A minibinder against a putative glutathione-dependent formaldehyde-activating enzyme

A methionine, next to last in the target's chain, lent its flexible, oily side chain to a site otherwise marked by phenylalanines and arginines. The target was GFA, a putative glutathione-dependent formaldehyde-activating enzyme from Betaproteobacteria, and the binder had 66 residues. All structures and outcomes here came from prediction, and real binding may differ.

Target sequence: MLTGGCLCGAVRYRFTGTPSRVSYCHCSQCRRFTGAPVFAAALVARETLVVEGEPREYRSSRHGIRQFCGTCGSSLFFAFDTRADQIEILLGTLDDAADVVPTFHGFDAARIPWFDVKDDLPRHAAMP

Starting binder: GYPIPPAEMTEDELEELMEQFAENGFTEEDVERAFREAIEVNGADPDEMEAIYREALAIFRRIKQQ

Here is the predicted structure of the unmutated complex.
């Protein structure tokens, strides 16, 4: 079982099971959403996630929904409204992320050139 | 964001992806490379993926004209 939440504690979550994917995304929307040079998240079945508190939502694209804490601004989740059974949990909001390890980079063609993680992971221009 | 395999995308989702490509400054060559890589990674049927790629490219071109 993994737990996490926003900076101020107004939104907390727990999840059970194994993420279907853990990845970096370098796209421009993900960078702006986090305010960091890269987004990193675990894709989980929504039924395995329990959220306490009420994150706010922002529709960032045709189908993309980004959730964040309305009190402190922490970015927490991303989902496509066309894929209601899945949701991404941002790795930076986990209480302990040590064993939730990305396995590839998405949107590497949009990567900021000075930000380059030293790993041997697959890098996809957009998607695997 | 997270990847959806192109063979599983609806037309609306494919349009979403092409909008993201355009927003991130992708070229037509980048679109071709992305779909070629998806075939290799997913082991997809090349003929089915060719049809999806041609639809994607048509969408991308329309977006770039706006």
């Amino acid at each position: 079982m993994l737990t996490g939440g926003c900076l101020c504690g107004a939104v907390r979550y727990r999840f059970t099971g194994t993420p279907s994917r853990v990845s970096y995304c370098h796209c421009s929307q993900c960078r702006r959403f986090t305010g960091a040079p890269v987004f990193a998240a675990a894709l989980v079945a929504r039924e395995t996630l329990v959220v306490e508190g009420e994150p706010r939502e922002y529709r960032s694209s045709r189908h993309g929904i980004r959730q964040f804490c309305g009190t402190c601004g922490s970015s927490l989740f991303f989902a496509f409204d066309t894929r209601a059974d899945q949701i991404e949990i941002l790795l930076g909001t986990l209480d302990d992320a040590a064993d939730v390890v990305p396995t590839f980079h998405g949107f590497d063609a949009a990567r900021i050139p000075w930000f380059d993680v030293k790993d041997d992971l697959p890098r996809h221009a957009a998607m695997p | 964001g997270y990847p959806i395999p192109p063979a599983e995308m609806t037309e609306d989702e494919l349009e979403e992806l092409m909008e993201q490509f355009a927003e991130n400054g992708f070229t037509e060559e980048d679109v071709e490379r992305a779909f070629r890589e998806a075939i290799e990674v997913n082991g997809a049927d090349p003929d089915e993926m060719e049809a999806i790629y041609r639809e994607a490219l048509a969408i991308f071109r329309r977006i770039k004209q706006q």

The binder's opening loop lay against the target's strands and tail, its first helix passed the loop bearing the target's Arg62, and its second helix met the tail. Each trial altered the incumbent, the best design so far, at several positions together. Throughout, the changed residues are the binder's and the partners they touch are the target's.

The first trial changed tyrosine 2 to valine, proline 3 to valine and asparagine 42 to phenylalanine. Tyr2 had rested on the target's Leu43, Phe78, Phe80 and Glu88, Pro3 on Arg21, Phe104, Met127 and Pro128, and Asn42 had grazed Pro128. The variant was a poorer predicted binder. Val2 kept only Phe80, probably too short to span the patch. Phe42 reached Met127, but Val3 and the binder's Leu17, Phe21 and Phe35 all lost it.

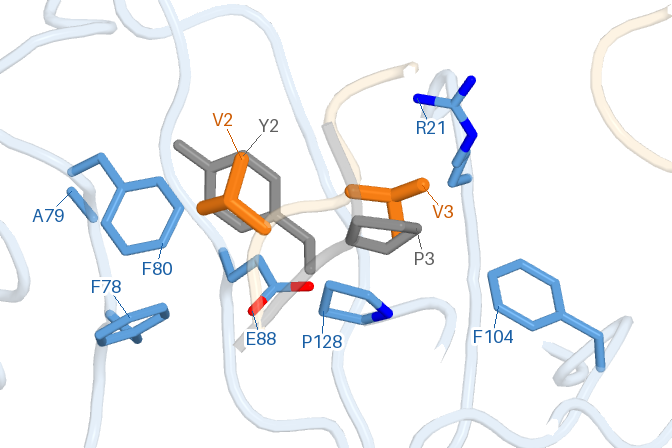
Tyrosine 2 to valine and proline 3 to valine, with old side chains gray, new ones orange and target residues, including Phe80 and Phe104, blue. The close-ups each come from a single predicted structure, whose polar contacts are dashed; only those that persist from model to model count as bonds in the text.

Next came glutamate 13 to arginine, glutamate 15 to lysine and glutamate 37 to histidine. Glu13 had hydrogen-bonded to the target's Thr82 and paired with Arg83, Glu15 had paired with Arg62, and Glu37 had brushed His124 and Ala125. This made a far poorer predicted binder, with no reliable placement on the target. Positive charges facing arginines plausibly turned attraction into repulsion.

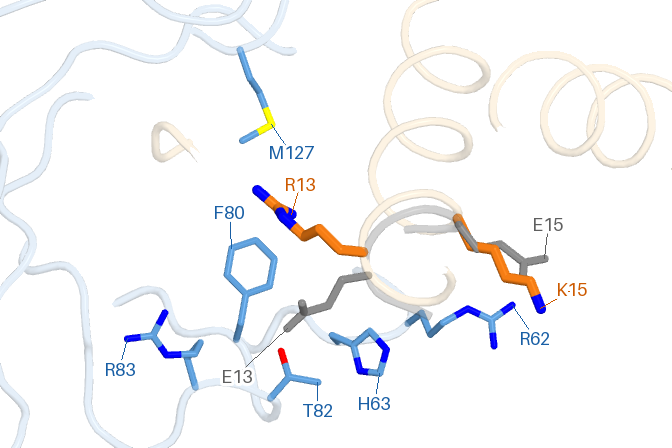
Glutamate 13 to arginine and glutamate 15 to lysine, near the target's Arg62, Thr82 and Arg83.

The third trial combined tyrosine 2 to leucine, glutamate 15 to leucine and phenylalanine 26 to tryptophan. Tyr2 had covered the target's Phe78 patch, Glu15 had held Arg62, and Phe26 had lain against Phe107, Ala109, Ala125 and Ala126. A far poorer predicted binder resulted, and its position was uncertain. The missing charge or the larger ring could have been responsible, as could the loss of tyrosine.

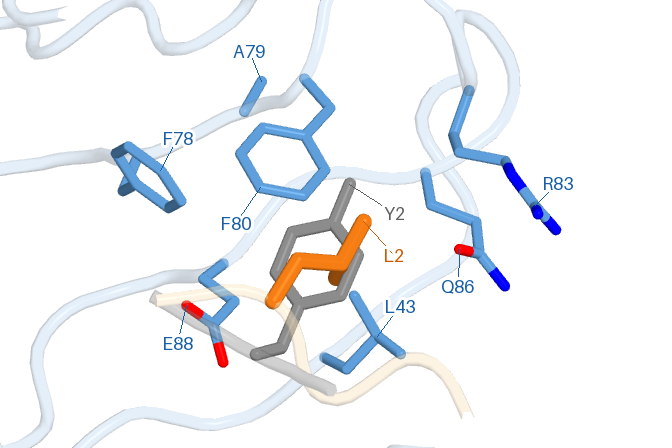
Tyrosine 2 to leucine, beside the target's Leu43, Phe78 and Phe80.

The fourth trial changed proline 3 to phenylalanine, alanine 38 to serine and valine 41 to alanine. Pro3 had sat between the target's Arg21, Phe104 and tail, Ala38 had skimmed Met127 and Pro128, and Val41 had touched Pro128. The design was a far better predicted binder and became the incumbent, with all three changes carried forward. Phe3 reached Cys25, Gly106 and Phe107 as well as Phe104 and the tail, and its backbone hydrogen-bonded to Arg21. Ser38 bonded to the backbone of Pro128, which Ala41 still touched. The ring probably filled nonpolar space beyond proline's reach, though the credit could not be divided.

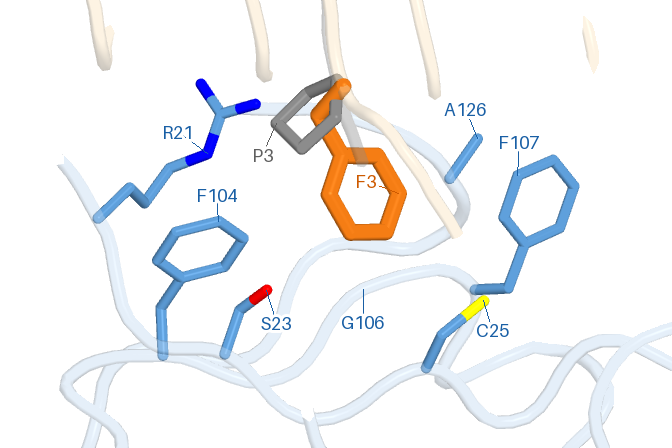
Proline 3 to phenylalanine, among the target's Cys25, Phe104, Gly106 and Phe107.

Then came tyrosine 2 to phenylalanine, glutamine 20 to histidine and phenylalanine 21 to tyrosine. Tyr2 by now also reached the target's Arg83 and Gln86, Gln20 leaned on Phe107, and Phe21 met Phe107, Ala126 and Met127. The combination was a poorer predicted binder. Phe2 kept its patch and His20 added Cys27 and Gln29, but Tyr21 lost Met127, as did the binder's Pro6. A hydroxyl may have fitted badly beside the nonpolar tail.

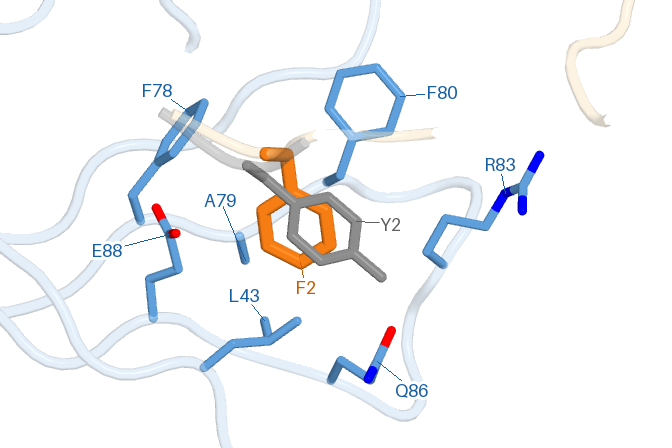
Tyrosine 2 to phenylalanine, near the target's Phe78, Ala79 and Phe80.

The sixth trial made glutamate 13 to histidine, glutamine 20 to phenylalanine and alanine 41 to threonine. The old residues had engaged the target's Thr82 and Arg83, Phe107, and Pro128, respectively. The result was a far poorer predicted binder that could not be placed with confidence. Histidine offered Arg83 no negative charge, and the added bulk elsewhere may have crowded the interface.

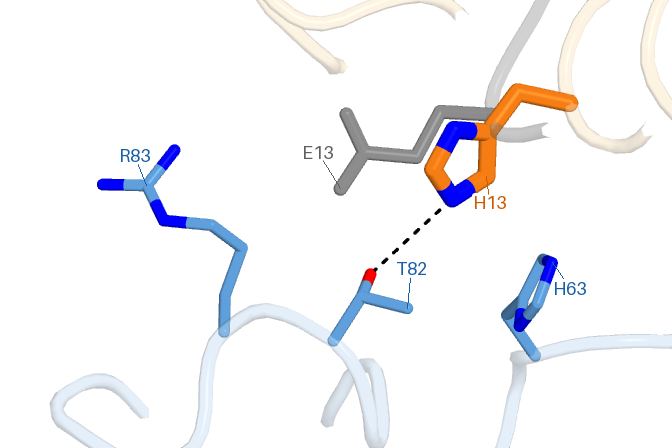
Glutamate 13 to histidine, beside the target's His63, Thr82 and Arg83.

Aspartate 12 to tyrosine, glutamate 13 to tryptophan and asparagine 42 to valine followed. Asp12 had engaged the target's Arg62 and His63, Glu13 had held Thr82 and Arg83, and Asn42 now bonded to the backbone of Pro128. Here too was a far poorer predicted binder, without a trustworthy arrangement. Large rings were probably weak substitutes for acids on this positively charged surface.

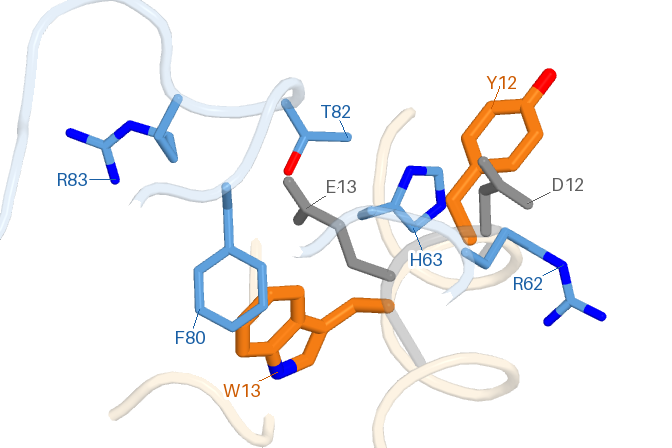
Glutamate 13 to tryptophan and aspartate 12 to tyrosine, near the target's Arg62, His63 and Arg83.

The eighth trial changed isoleucine 4 to valine, aspartate 12 to glutamate and glutamate 16 to glutamine. Ile4 had touched the target's Phe80 and Arg83, Asp12 had bonded to Arg62 and His63, and Glu16 to Ser61 and the backbone of Arg62 and His63. These gave a poorer predicted binder. Val4 lost Phe80, and Glu12 merely leaned on His63. Gln16 kept the hydrogen bonds but lacked the charge that likely suited those backbone amides, so each change may have cost something.

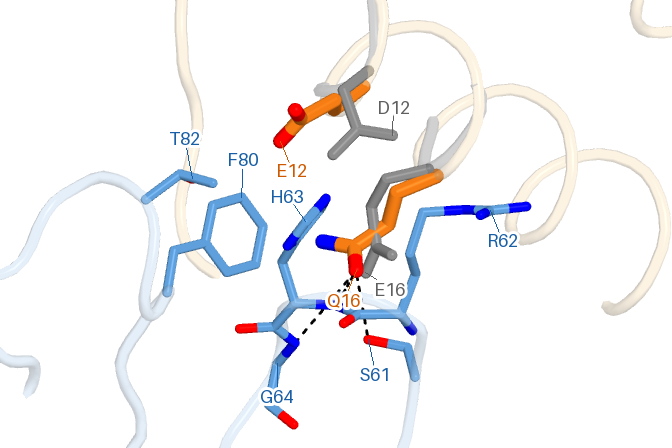
Glutamate 16 to glutamine and aspartate 12 to glutamate, at the target's Ser61, Arg62 and His63.

The ninth brought glutamate 16 to alanine, arginine 33 to histidine and glutamate 37 to methionine. Glu16 had gripped the target's Ser61 loop, Arg33 had rested on Ala125, and Glu37 had bonded to that alanine's backbone. The variant emerged as a far poorer predicted binder. Ala16 touched only Arg62, while His33 and Met37 scarcely reached the target. Losing hydrogen bonds at both loop and tail was the likely cause.

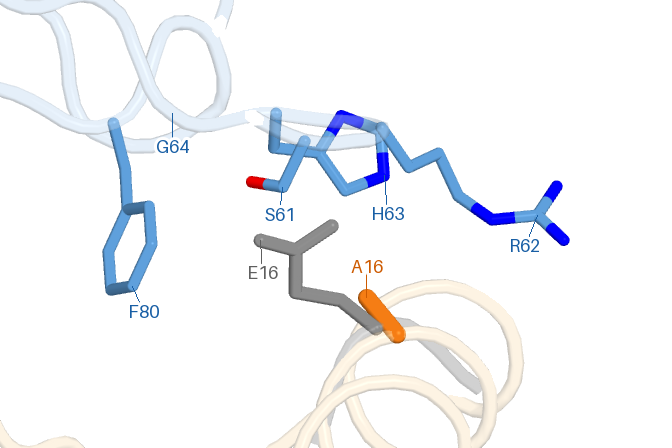
Glutamate 16 to alanine, facing the target's Ser61, Arg62 and His63.

Tyrosine 2 to proline, glutamate 16 to aspartate and asparagine 24 to glutamate came next. Tyr2 had covered the target's Phe78 patch, Glu16 had bonded to the Ser61 loop, and Asn24 had bonded to Ser28 beside Cys27 and Ala110. This was an about equally good predicted binder, and the incumbent stayed. Pro2 still met Leu43, Phe78 and Phe80, and Asp16 and Glu24 preserved their hydrogen bonds, although the binder's Asp12 lost its own. Position 2 apparently could manage without an aromatic ring if the patch stayed covered.

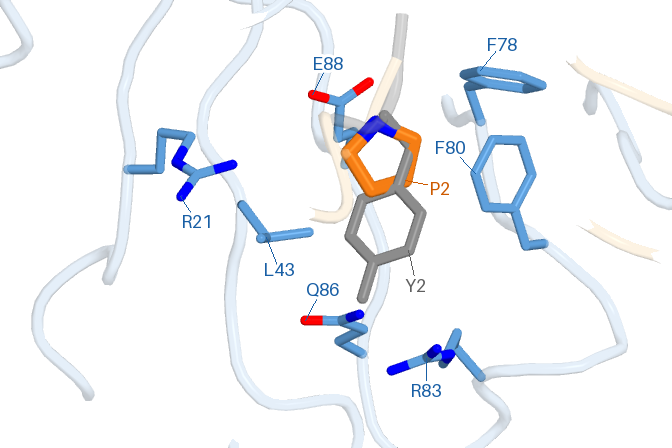
Tyrosine 2 to proline, against the target's Leu43, Phe78 and Phe80.

The eleventh trial changed isoleucine 4 to tryptophan, glutamate 19 to threonine and asparagine 42 to valine. Ile4 had met the target's Phe80 and Arg83, Glu19 had paired with Arg62, and Asn42 had bonded to Pro128. It produced a far poorer predicted binder. Trp4, for all its size, kept only Arg83, and neither Thr19 nor Val42 held a lasting contact. The losses, spread across the site, probably added up.

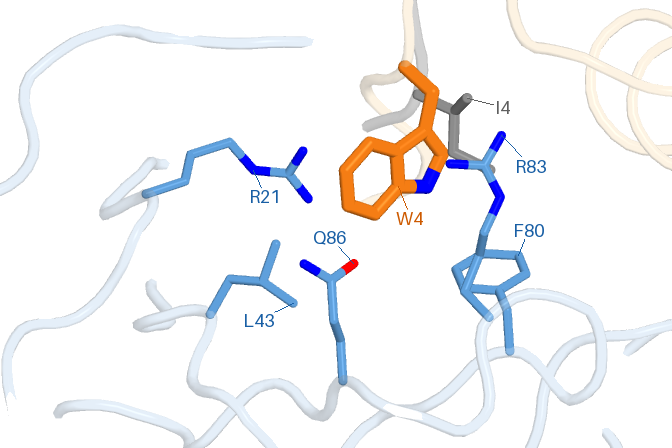
Isoleucine 4 to tryptophan, near the target's Phe80 and Arg83.

Leucine 17 to tryptophan, glutamine 20 to tryptophan and asparagine 42 to phenylalanine were tried together. The originals had touched the target's Met127, Phe107 and Pro128, in that order. The design was a far poorer predicted binder, with no dependable fit. There may have been too little room for large rings along this face of the helix.

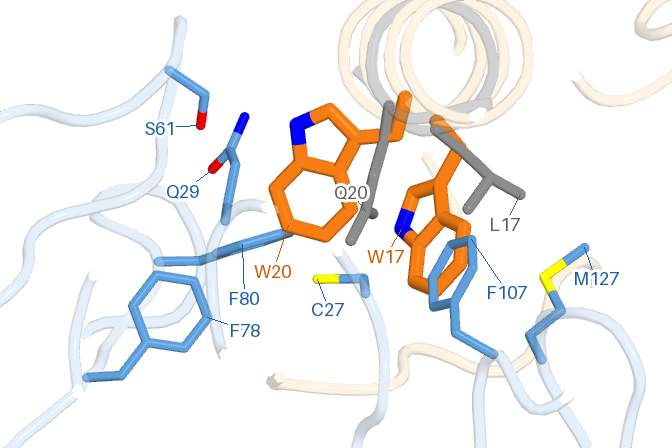
Glutamine 20 to tryptophan and leucine 17 to tryptophan, near the target's Phe107 and Met127.

The thirteenth trial combined glutamate 8 to tryptophan, glutamate 13 to aspartate and glutamate 37 to valine. Glu8 had bonded through its backbone to the target's Arg83, Glu13 to Thr82 and Arg83, and Glu37 to Ala125. Again the outcome was a far poorer predicted binder whose placement was unresolved. Aspartate kept the charge at position 13, so reach may have mattered too, unless the other changes were to blame.

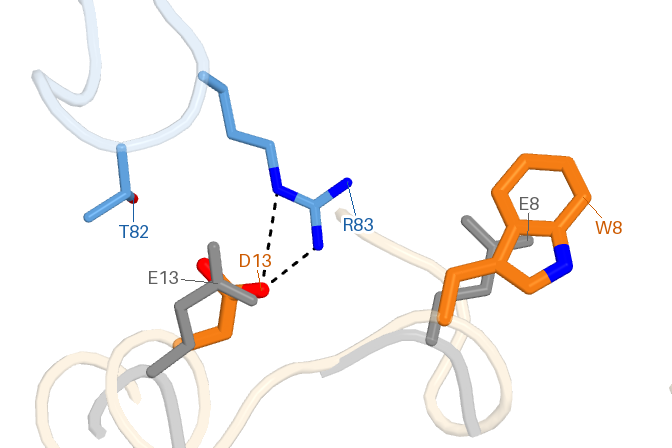
Glutamate 13 to aspartate and glutamate 8 to tryptophan, by the target's Thr82 and Arg83.

Then came phenylalanine 3 to leucine, glutamate 13 to arginine and glutamate 23 to lysine. Phe3 had nestled between the target's Phe104, Phe107 and tail, Glu13 had paired with Arg83, and Glu23 had bonded to Gln29. The variant proved a far poorer predicted binder, and no convincing complex formed. Charge reversal opposite Arg83 could have sufficed, so the trial said little about leucine.

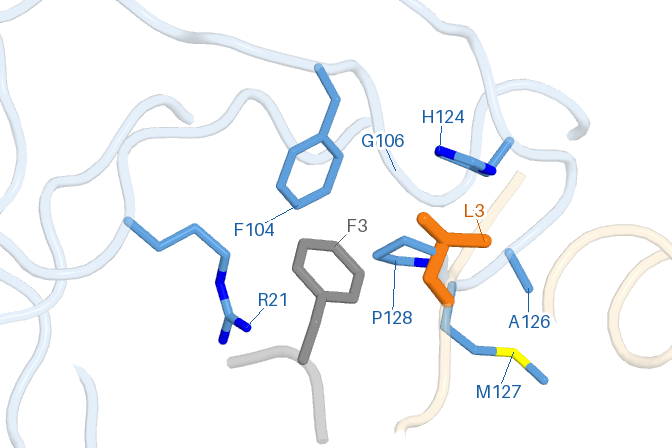
Phenylalanine 3 to leucine, with the variant laid onto the earlier design's pose, near the target's Phe104, Met127 and Pro128.

The fifteenth trial made glutamate 19 to arginine, phenylalanine 21 to tyrosine and glutamate 37 to proline. Glu19 had paired with the target's Arg62, Phe21 had met Phe107, Ala126 and Met127, and Glu37 had bonded to Ala125. Together they yielded a far poorer predicted binder. Arg19 and Pro37 made no stable contact, and Tyr21 again lost Met127. Arg62 may have repelled the new arginine, and proline may have disturbed the second helix.

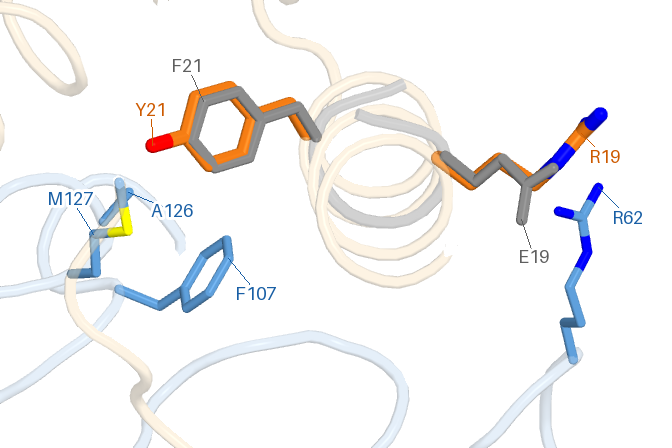
Phenylalanine 21 to tyrosine and glutamate 19 to arginine, near the target's Arg62, Phe107 and Met127.

Tyrosine 2 to asparagine, glutamine 20 to asparagine and phenylalanine 21 to tyrosine followed. Tyr2 had spanned the target's Phe78 patch, Gln20 and Phe21 had shared Phe107, and Phe21 had also reached Met127. A far poorer predicted binder came of it. Asn2 kept only Phe80, Asn20 left Phe107, and Tyr21 once more missed Met127. Short polar side chains seemed ill suited to these aromatic surfaces.

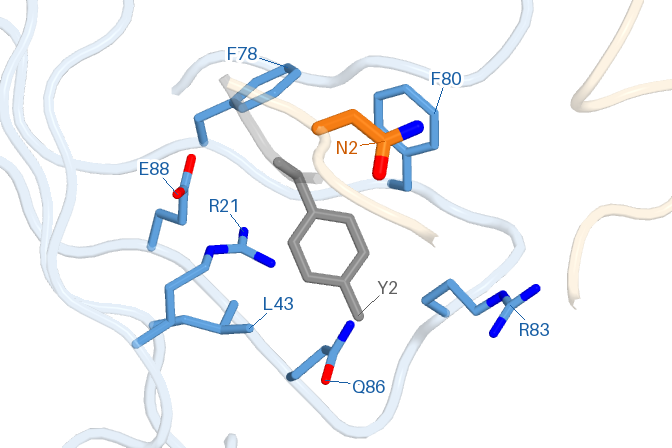
Tyrosine 2 to asparagine, beside the target's Leu43, Phe78 and Phe80.

The seventeenth trial changed tyrosine 2 to phenylalanine, glutamate 16 to aspartate and aspartate 30 to isoleucine. Tyr2 had lain on the target's Phe78 patch, Glu16 had bonded to the Ser61 loop, and Asp30 had lacked a steady partner. This was a better predicted binder and became the incumbent. Phe2 added Ala79, Asp16 still bonded to Ser61 and the His63 backbone while touching Phe80, and Ile30 reached Ala109. The new nonpolar contact may have helped, but no change was tested alone. Phe2 had earlier appeared in a poorer design, which suggested that its companions mattered there.

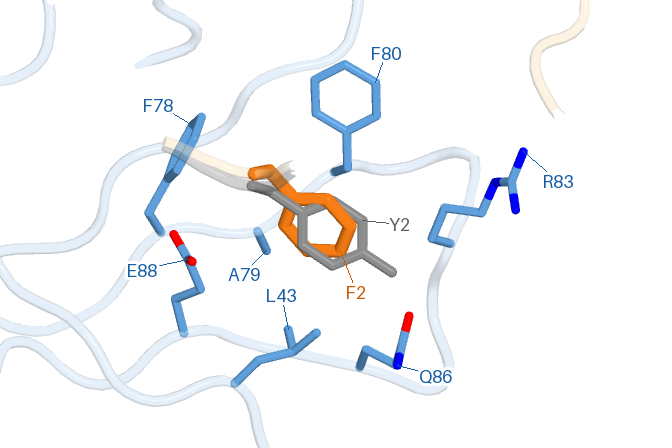
Tyrosine 2 to phenylalanine, against the target's Leu43, Phe78, Ala79 and Phe80.

That design was the best overall, a far better predicted binder than the start, with a confidently modelled interface. It carried Phe2, Phe3, Asp16, Ile30, Ser38 and Ala41.

Final binder: GFFIPPAEMTEDELEDLMEQFAENGFTEEIVERAFRESIEANGADPDEMEAIYREALAIFRRIKQQ

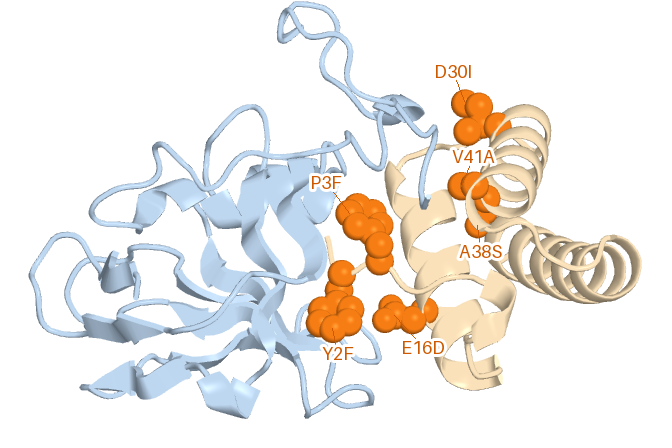
The final complex, with the target pale blue, the binder pale orange and side chains differing from the start as orange spheres.

The predictions favored nonpolar cover for the target's aromatic patches and tail. At binder position 2 that meant a ring spanning the target's Leu43, Phe78 and Phe80, and at position 3 a phenylalanine reaching its Phe104 and Phe107. The binder's Ile4 suited the target's Phe80, its Leu17 and Phe21 suited Met127, and its Ile30 suited Ala109. Along the target's Arg62 and Arg83 loops, the predictions favored acids: aspartate at binder position 12, glutamate at 13, 15 and 19, and either at 16. The binder's Glu37, Ser38 and Asn42 supplied hydrogen bonds to the backbone of the target's tail.

With the caution that changes always came in groups, the predictions disfavored replacing the binder's Glu13, placing positive charges opposite the target's arginines, and removing the hydrogen bonds to its tail. They also went against valine, leucine or asparagine at binder position 2, tyrosine at 21, and bulky rings at 4, 17 and 20.